# A nanobody against a Micromonospora cell wall-binding protein

The starting design is a 126-residue nanobody that rests against a cell wall-binding protein from Micromonospora, mainly through CDR3. The target sequence may be just one domain of that protein.

Target: MSGVSLTLHAMTTWLYAYDGGKPFAWTSDGRDYWIVGGSTWWARRDGKWLYSPRGRVVGYFDGQTVYDSDTHRPAYFVG

Starting nanobody: QVQLVESGGGLVQAGGSLRLSCAVSGRTSDVNSVGWFRQAPGKEREFVAGISWSSGKTYVADSAKGRFTISRDNAKNSVYLQMDSLKPEDTALYYCAANVASRTTIRTNEDYYQYWGQGTQVTVSS

Structure prediction before any mutation:
Amino acid sequence: MSGVSLTLHAMTTWLYAYDGGKPFAWTSDGRDYWIVGGSTWWARRDGKWLYSPRGRVVGYFDGQTVYDSDTHRPAYFVG
Amino acid sequence: QVQLVESGGGLVQAGGSLRLSCAVSGRTSDVNSVGWFRQAPGKEREFVAGISWSSGKTYVADSAKGRFTISRDNAKNSVYLQMDSLKPEDTALYYCAANVASRTTIRTNEDYYQYWGQGTQVTVSS
Repeated sequence: MSGVSLTLHAMTTWLYAYDGGKPFAWTSDGRDYWIVGGSTWWARRDGKWLYSPRGRVVGYFDGQTVYDSDTHRPAYFVG
Repeated sequence: QVQLVESGGGLVQAGGSLRLSCAVSGRTSDVNSVGWFRQAPGKEREFVAGISWSSGKTYVADSAKGRFTISRDNAKNSVYLQMDSLKPEDTALYYCAANVASRTTIRTNEDYYQYWGQGTQVTVSS
């Protein structure tokens, strides 16, 4: 969308634990995700994939759900 | 945020024993599992043993199986690594680490652990 206003760009997107809905991580740029409660970098999104700071795939998006890359079960959802 | 502080390292002769402790503090309700890792000079950090916070299930790496035991004390938010039959090859800096992701499975790859202690040195002399 080429006409996105500055107010729409200021939004924070949250990831919540699939079990119980506890906030886990957030992003302000859709790329870097940070663990709630501090400044700990959790992962970087590239396409559907989420990469740890060392470059390992730890999760992937399918729609509004993030799946665990090892078990392929839902881990988080977008709120 | 979670803080971890290791203790109990030291110098011991081969065949001896040490007990390492990991005190876990901060947002401990976020912790899913705690793992012990070790790093010898010039080597990659490697998994040693882990314990699930909720279930108490444990997993010990093949190199330590039968010699090392991991346990926890929920009242003290502490995790212990009992190391028996120590070998010179066990010489390393030992770290405890917390996995706060929403999974209960013990992970052996360090990339699944978000919080780390400063380490405690274990030196096993021949």

Numbering is sequential along each chain and follows no antibody scheme. On the target's strands, the binder's A101 lies against F24, Q114 against I35 and Y112 against V58. Among the target's loops, the binder's N109, E110 and D111 cover S52, R54 and R56, with both acids forming salt bridges to R54. The binder's R107 pairs with the target's D68 and D70, and Y112 also hydrogen-bonds to D70. From CDR1, D30 reaches the target's K22.

All structures and effects on binding here are inferred by computation; none has been observed experimentally. Each variant is made from, and compared with, the best design so far, called the parent sequence.

## The rim and the charged loops

Y115W is predicted to bind worse. The binder's tyrosine only grazes the target's I35 and T40, yet with tryptophan the model cannot place the nanobody reliably. Such light contacts do not explain the result, though the larger ring may fit poorly.

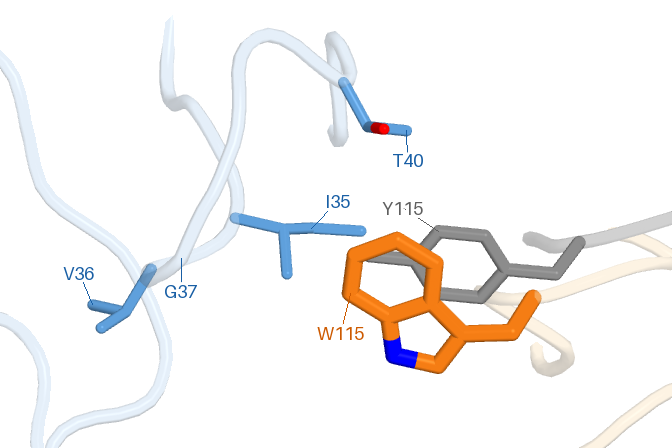
Y115W beside target residues I35 and T40, with the old side chain gray, the new one orange and the target's residues blue. In every panel, a dashed line is a polar contact in that particular model; some don't hold up in repeat predictions, and the text doesn't count them.

R107V with E110R is expected to hurt. Valine cannot replace R107's salt bridges to the target's D68 and D70, and arginine at 110 puts a positive charge where glutamate paired with the target's R54. Either could account for the uncertain docking.

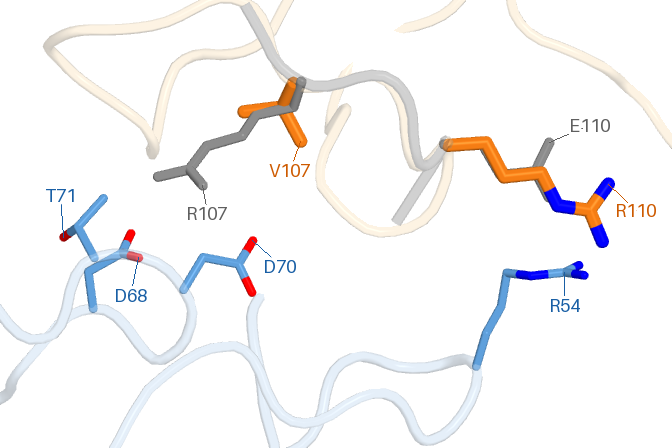
R107V and E110R laid onto the earlier pose, with target residues R54, D68 and D70.

R27K is predicted to be harmless, with no real gain either. The arginine brushes the target's V36 and G37, while lysine keeps no lasting contact. Elsewhere, the binder's D111 gains a salt bridge to the target's R56, but the parent sequence stays.

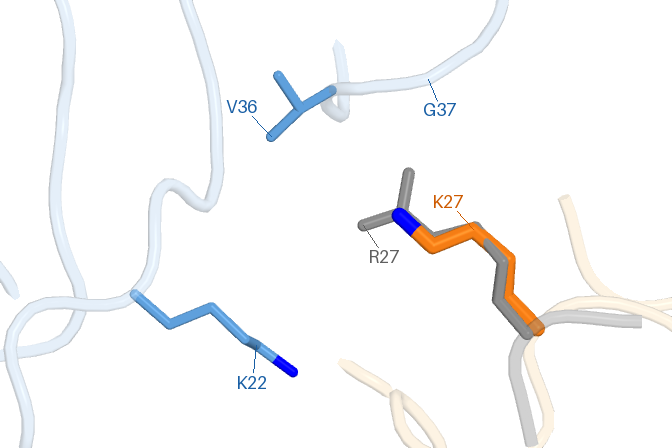
R27K near target residues K22, V36 and G37.

For S29G, the predicted effect is neutral. Serine and glycine both skim the target's K22, so the hydroxyl seems to contribute little. This mutation is also left behind.

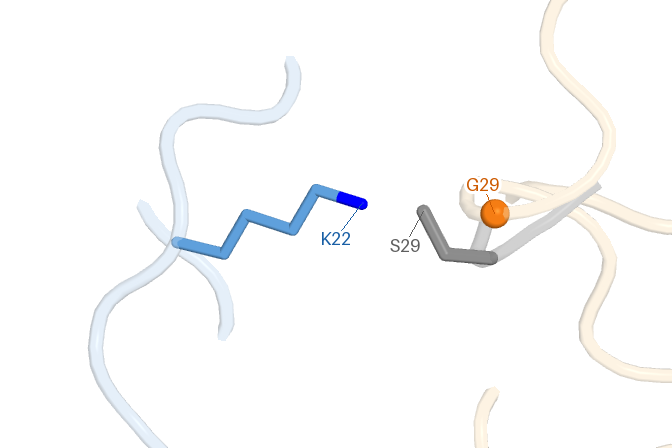
S29G next to the target's K22.

The pair N109D and D111Q is less likely to bind, by the model, and has no dependable placement. In the parent sequence, N109 leans on the target's R56, while D111 meets S52, R54 and R56. Moving the negative charge from 111 to 109 may take it out of a well-suited spot, though the two mutations cannot be separated.

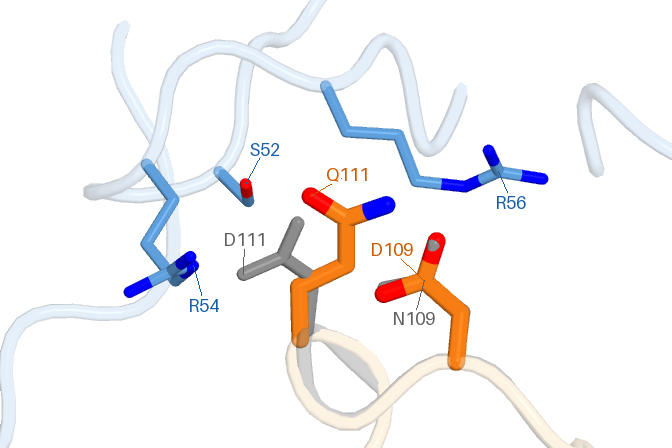
N109D and D111Q laid onto the earlier pose, with target residues S52, R54 and R56.

## CDR3 across the strands and R56

S102A together with N109Y is predicted to bind better. Serine hardly reaches the target's Y76, whereas alanine settles against its A17. Tyrosine keeps position 109 on the target's R56, where an aromatic face could stack with the flat, charged guanidinium group. The binder's D111 gains a salt bridge to R56 and loses close packing with R54. Neither mutation can take sole credit, and both enter the parent sequence.

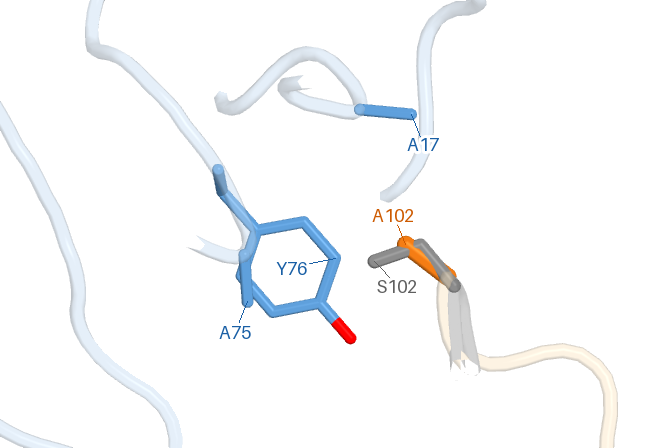
S102A with target residues A17, A75 and Y76.

The predicted effect of R27S, V100Y and Y109W is strongly negative, and the model finds no convincing complex. The binder's R27 lies at the fringe, V100 lightly meets the target's F24 and I35, and Y109 rests on its R56. Extra bulk at 100 or 109 could crowd the interface, but the cause is unresolved.

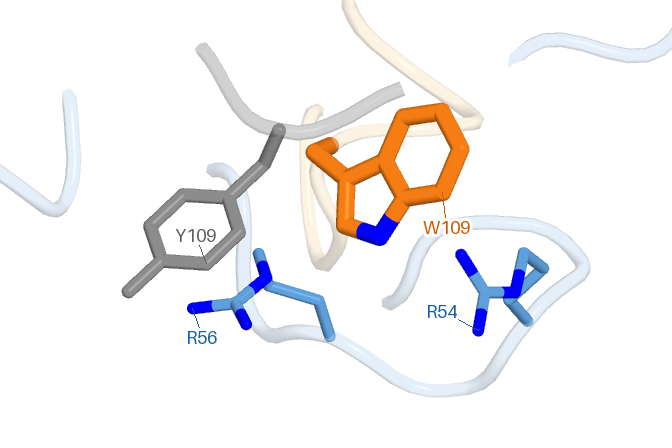
Y109W laid onto the earlier pose, with target residues R54 and R56.

Combining A101P, Y112F and Y115F is expected to hurt badly. Proline constrains the backbone where alanine sits against the target's F24. The phenylalanines remove hydroxyls from Y112, which hydrogen-bonds to the target's D70, and Y115, which now rests on its T40. Any of these might leave the docking as unsettled as it is.

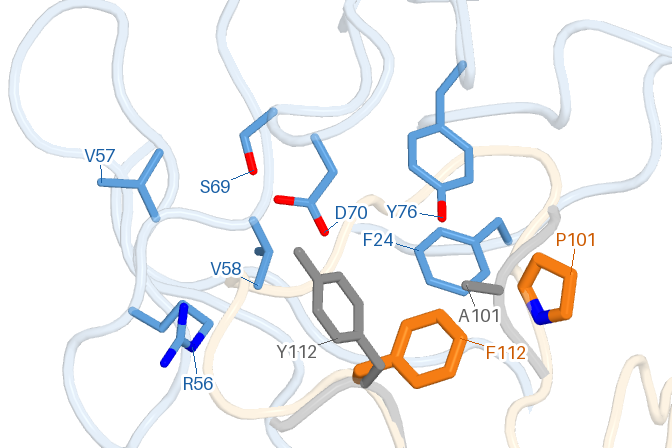
A101P and Y112F laid onto the earlier pose, with target residues F24, V58 and D70.

S29W with Y112I is predicted to bind much worse, with no trustworthy arrangement of the chains. Tryptophan adds bulk near the target's K22. Isoleucine is hydrophobic enough for the target's V58, but its side chain cannot hydrogen-bond to D70. Both variants that strip the donor from 112 fare poorly, although each carries other mutations.

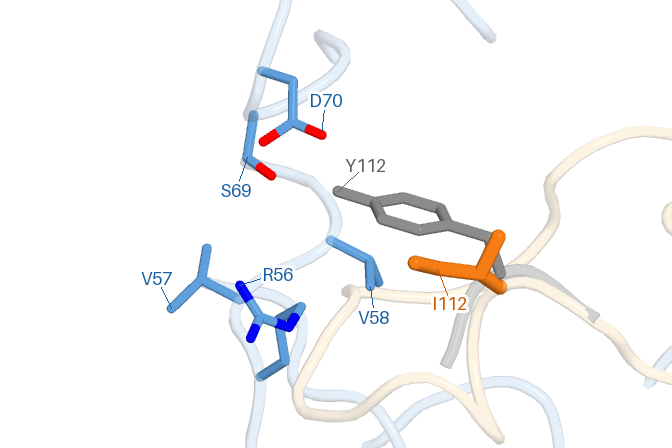
Y112I laid onto the earlier pose, with target residues R56, V58 and D70.

## Around D68 and W42

S29R plus R107Q is predicted to be harmful. Arginine at 29 only skirts the target's K22, as serine does. Glutamine at 107 gives up the salt bridges to the target's D68 and D70, retaining just a glancing contact with D70. The lost charge pairing is the likelier cause, though a positive residue near K22 might contribute.

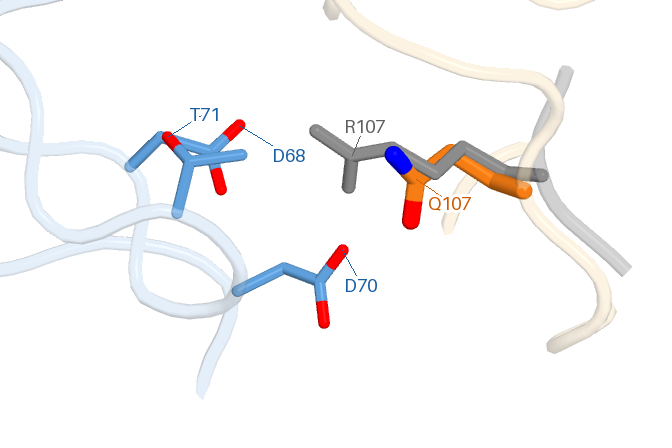
R107Q facing target residues D68, D70 and T71.

A variant carrying R27L, A102N and Y112H is more likely to bind, by the model. Leucine loses R27's faint contacts with the target's V36 and G37. Asparagine trades alanine's contact with the target's A17 for a hydrogen bond to D68. Histidine no longer lies snugly against the target's V58 and D70 but keeps the hydrogen bond to D70, suggesting that a donor matters more here than a large ring. The binder's D111 also regains packing with the target's R54. All three mutations are carried forward, their individual shares unknown.

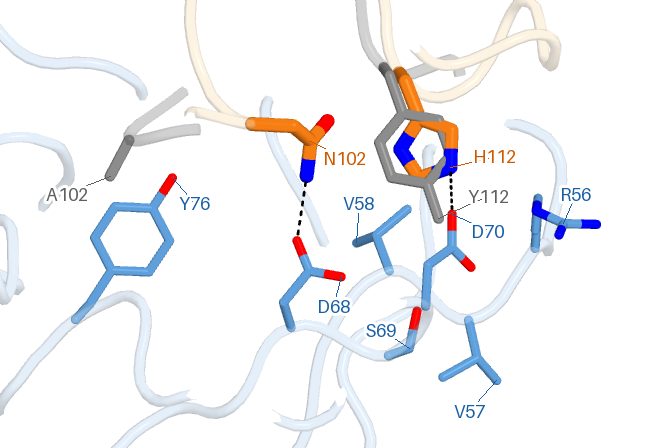
A102N and Y112H with target residues V58, D68 and D70.

N102Y is predicted to bind much better. The hydrogen bond to the target's D68 goes, but tyrosine lies against its W42 and V58 and hydrogen-bonds to W42. The binder's neighboring A101 now meets W42 too. The ring probably covers a hydrophobic patch that serine, alanine and asparagine are too short to fill, while still offering a polar group. This becomes the parent sequence.

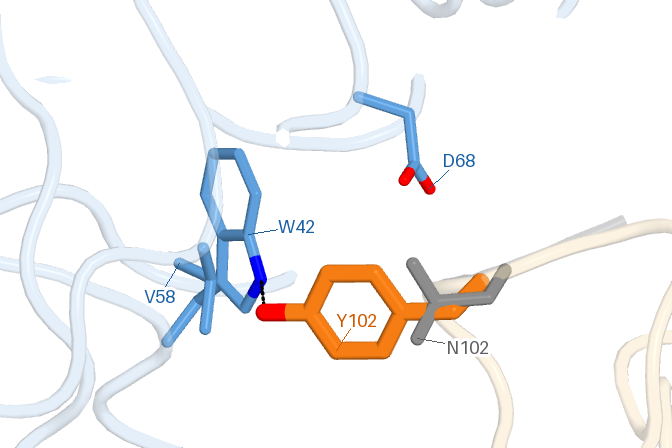
N102Y with target residues W42, V58 and D68.

On its own, D111Y is predicted to be very harmful. The aspartate nestles among the target's S52, R54 and R56, hydrogen-bonding to the serine and pairing with R56. With tyrosine, the model loses confidence in the complex. This basic niche appears to favor a small acid, consistent with the earlier variant containing D111Q.

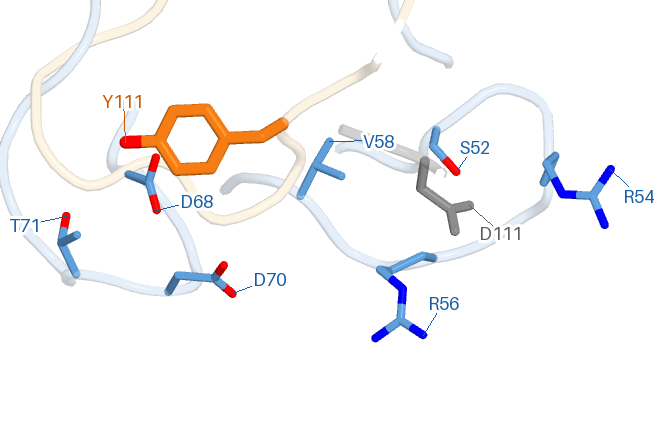
D111Y laid onto the earlier pose, with target residues S52, R54 and R56.

Together, D30W, Y102L and R107D are far less likely to bind, by the model, and yield no reliable docking. Tryptophan cannot form the salt bridge to the target's K22, leucine lacks the ring and hydroxyl that tyrosine brings to W42, and aspartate brings like charge toward D68 and D70. The blame cannot be apportioned.

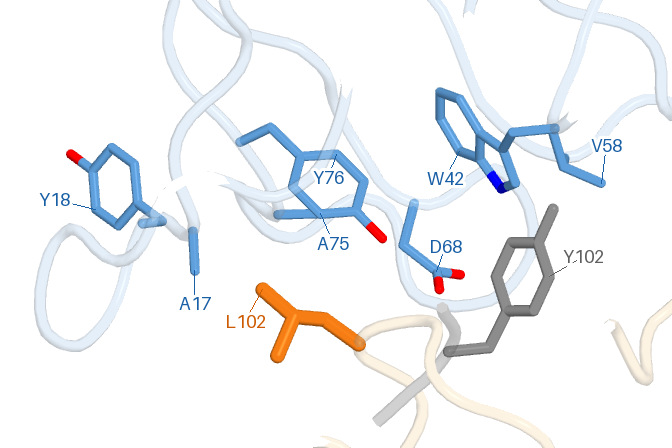
Y102L with target residues W42, V58 and D68.

## The T40 edge and the arginine loop

For Y115R, the predicted effect is negative. Arginine preserves the parent sequence's hydrogen bond to the target's T40 but loses the close packing there. Given the tryptophan result, the position seems to favor tyrosine's particular shape, beyond bulk or hydrogen bonding alone.

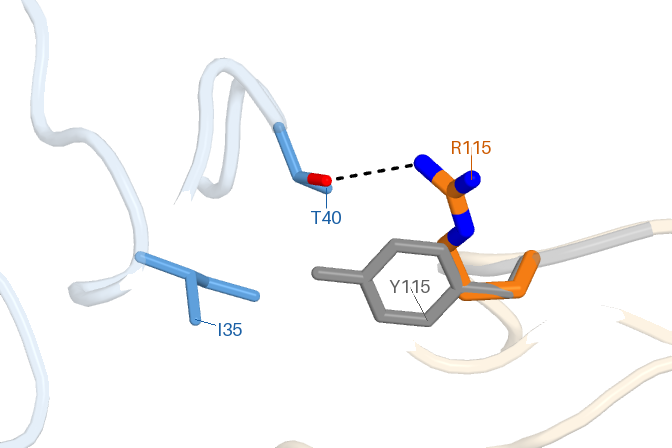
Y115R beside target residues I35 and T40.

E110Q with Q114D is expected to hurt severely, and the nanobody's position becomes uncertain. Glutamine keeps the shape of E110 but not the charge that pairs with the target's R54. Aspartate shortens the side chain resting on the target's I35 and sets a charge beside that hydrophobic residue. Either mutation, or both, could be responsible.

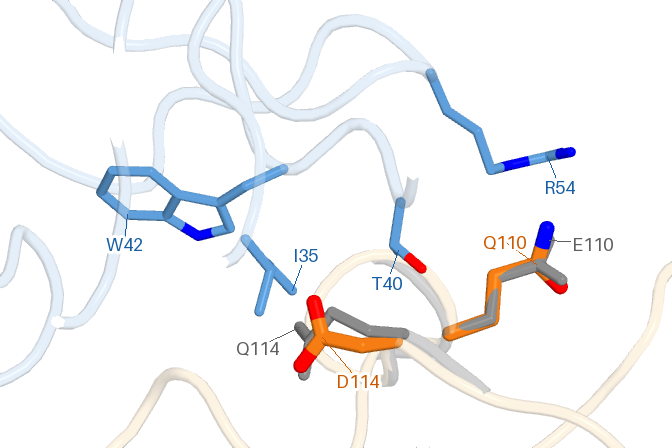
E110Q and Q114D laid onto the earlier pose, with target residues I35 and R54.

Y109Q is predicted to bind far worse. Glutamine still lies against the target's R56, but the binder's D111 loses its salt bridge to that arginine and Y102 loses its packing with the target's W42. New contacts, from the binder's Q1 to the target's G38 and T40 and from Y115 to I35, apparently do not compensate. The tyrosine ring may steady R56 and the seating of CDR3 in a way an amide cannot.

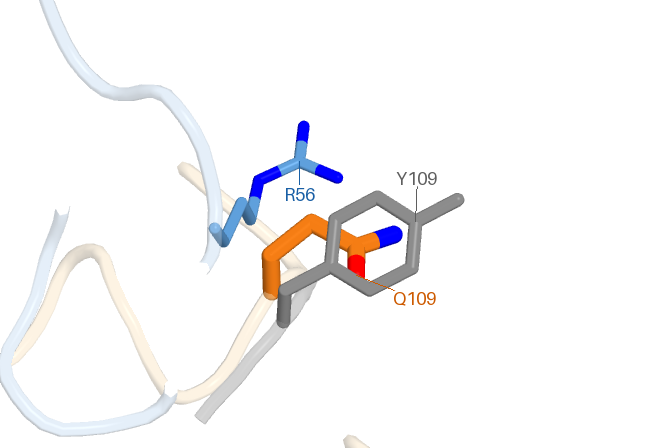
Y109Q against the target's R56.

The combination of R103H, Y109D and E110D has a strongly negative predicted effect, with no credible docking. R103 only brushes the target's D19. Aspartate at 109 removes the ring from the target's R56, and at 110 it keeps the charge but shortens the reach toward R54. Negative charge alone seems insufficient near these arginines, though no mutation is isolated here.

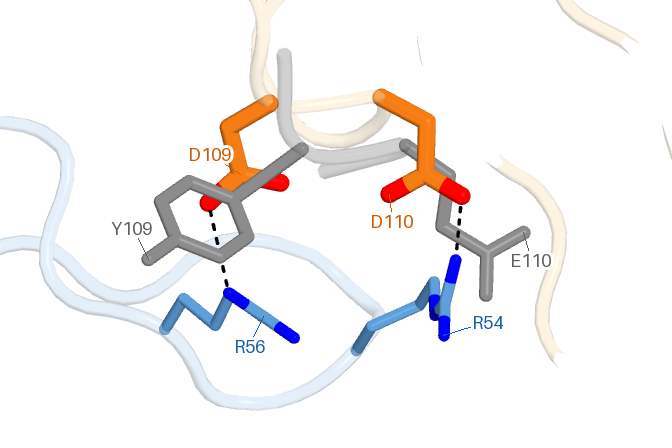
Y109D and E110D with target residues R54 and R56.

## The whole interface

The best design is the one reached with N102Y. It differs from the start by R27L, S102Y, N109Y and Y112H, and is predicted to bind much better, with a confidently modelled interface.

Final nanobody: QVQLVESGGGLVQAGGSLRLSCAVSGLTSDVNSVGWFRQAPGKEREFVAGISWSSGKTYVADSAKGRFTISRDNAKNSVYLQMDSLKPEDTALYYCAANVAYRTTIRTYEDHYQYWGQGTQVTVSS

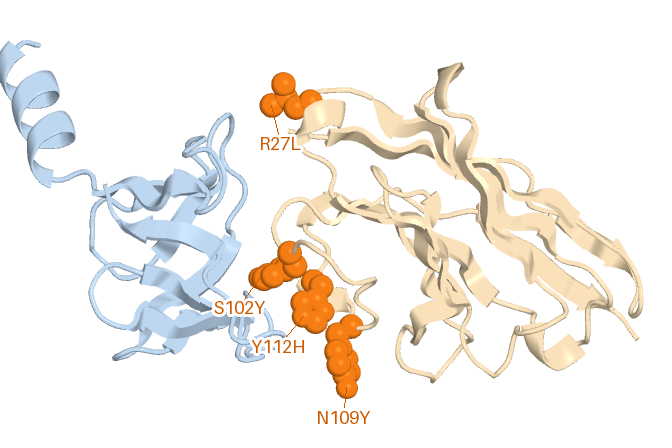
The whole final complex, with the target pale blue, the binder pale orange and side chains that differ from the start as orange spheres.

The predictions favor a CDR3 that covers the target's hydrophobic strands and complements the charges beside them. Single mutations give the clearest support to four binder residues: tyrosine at 102 for the target's W42 and V58, tyrosine at 109 over R56, aspartate at 111 among S52, R54 and R56, and tyrosine at 115 against T40.

Evidence from combined mutations is less certain. It favors arginine at binder position 107 for the target's D68 and D70, glutamate at 110 for R54, and a donor such as histidine at 112 for D70. It also supports keeping the binder's D30 opposite the target's K22, Q114 on I35, and the small A101, which touches F24 and W42 and hydrogen-bonds through its backbone to Y76. Binder positions 27 and 29 appear tolerant of modest changes.

The predictions argue against neutralizing or reversing the paired charges, putting a bulky residue at 111, removing the donor at 112, or assuming that another large or polar side chain can stand in for the tyrosines.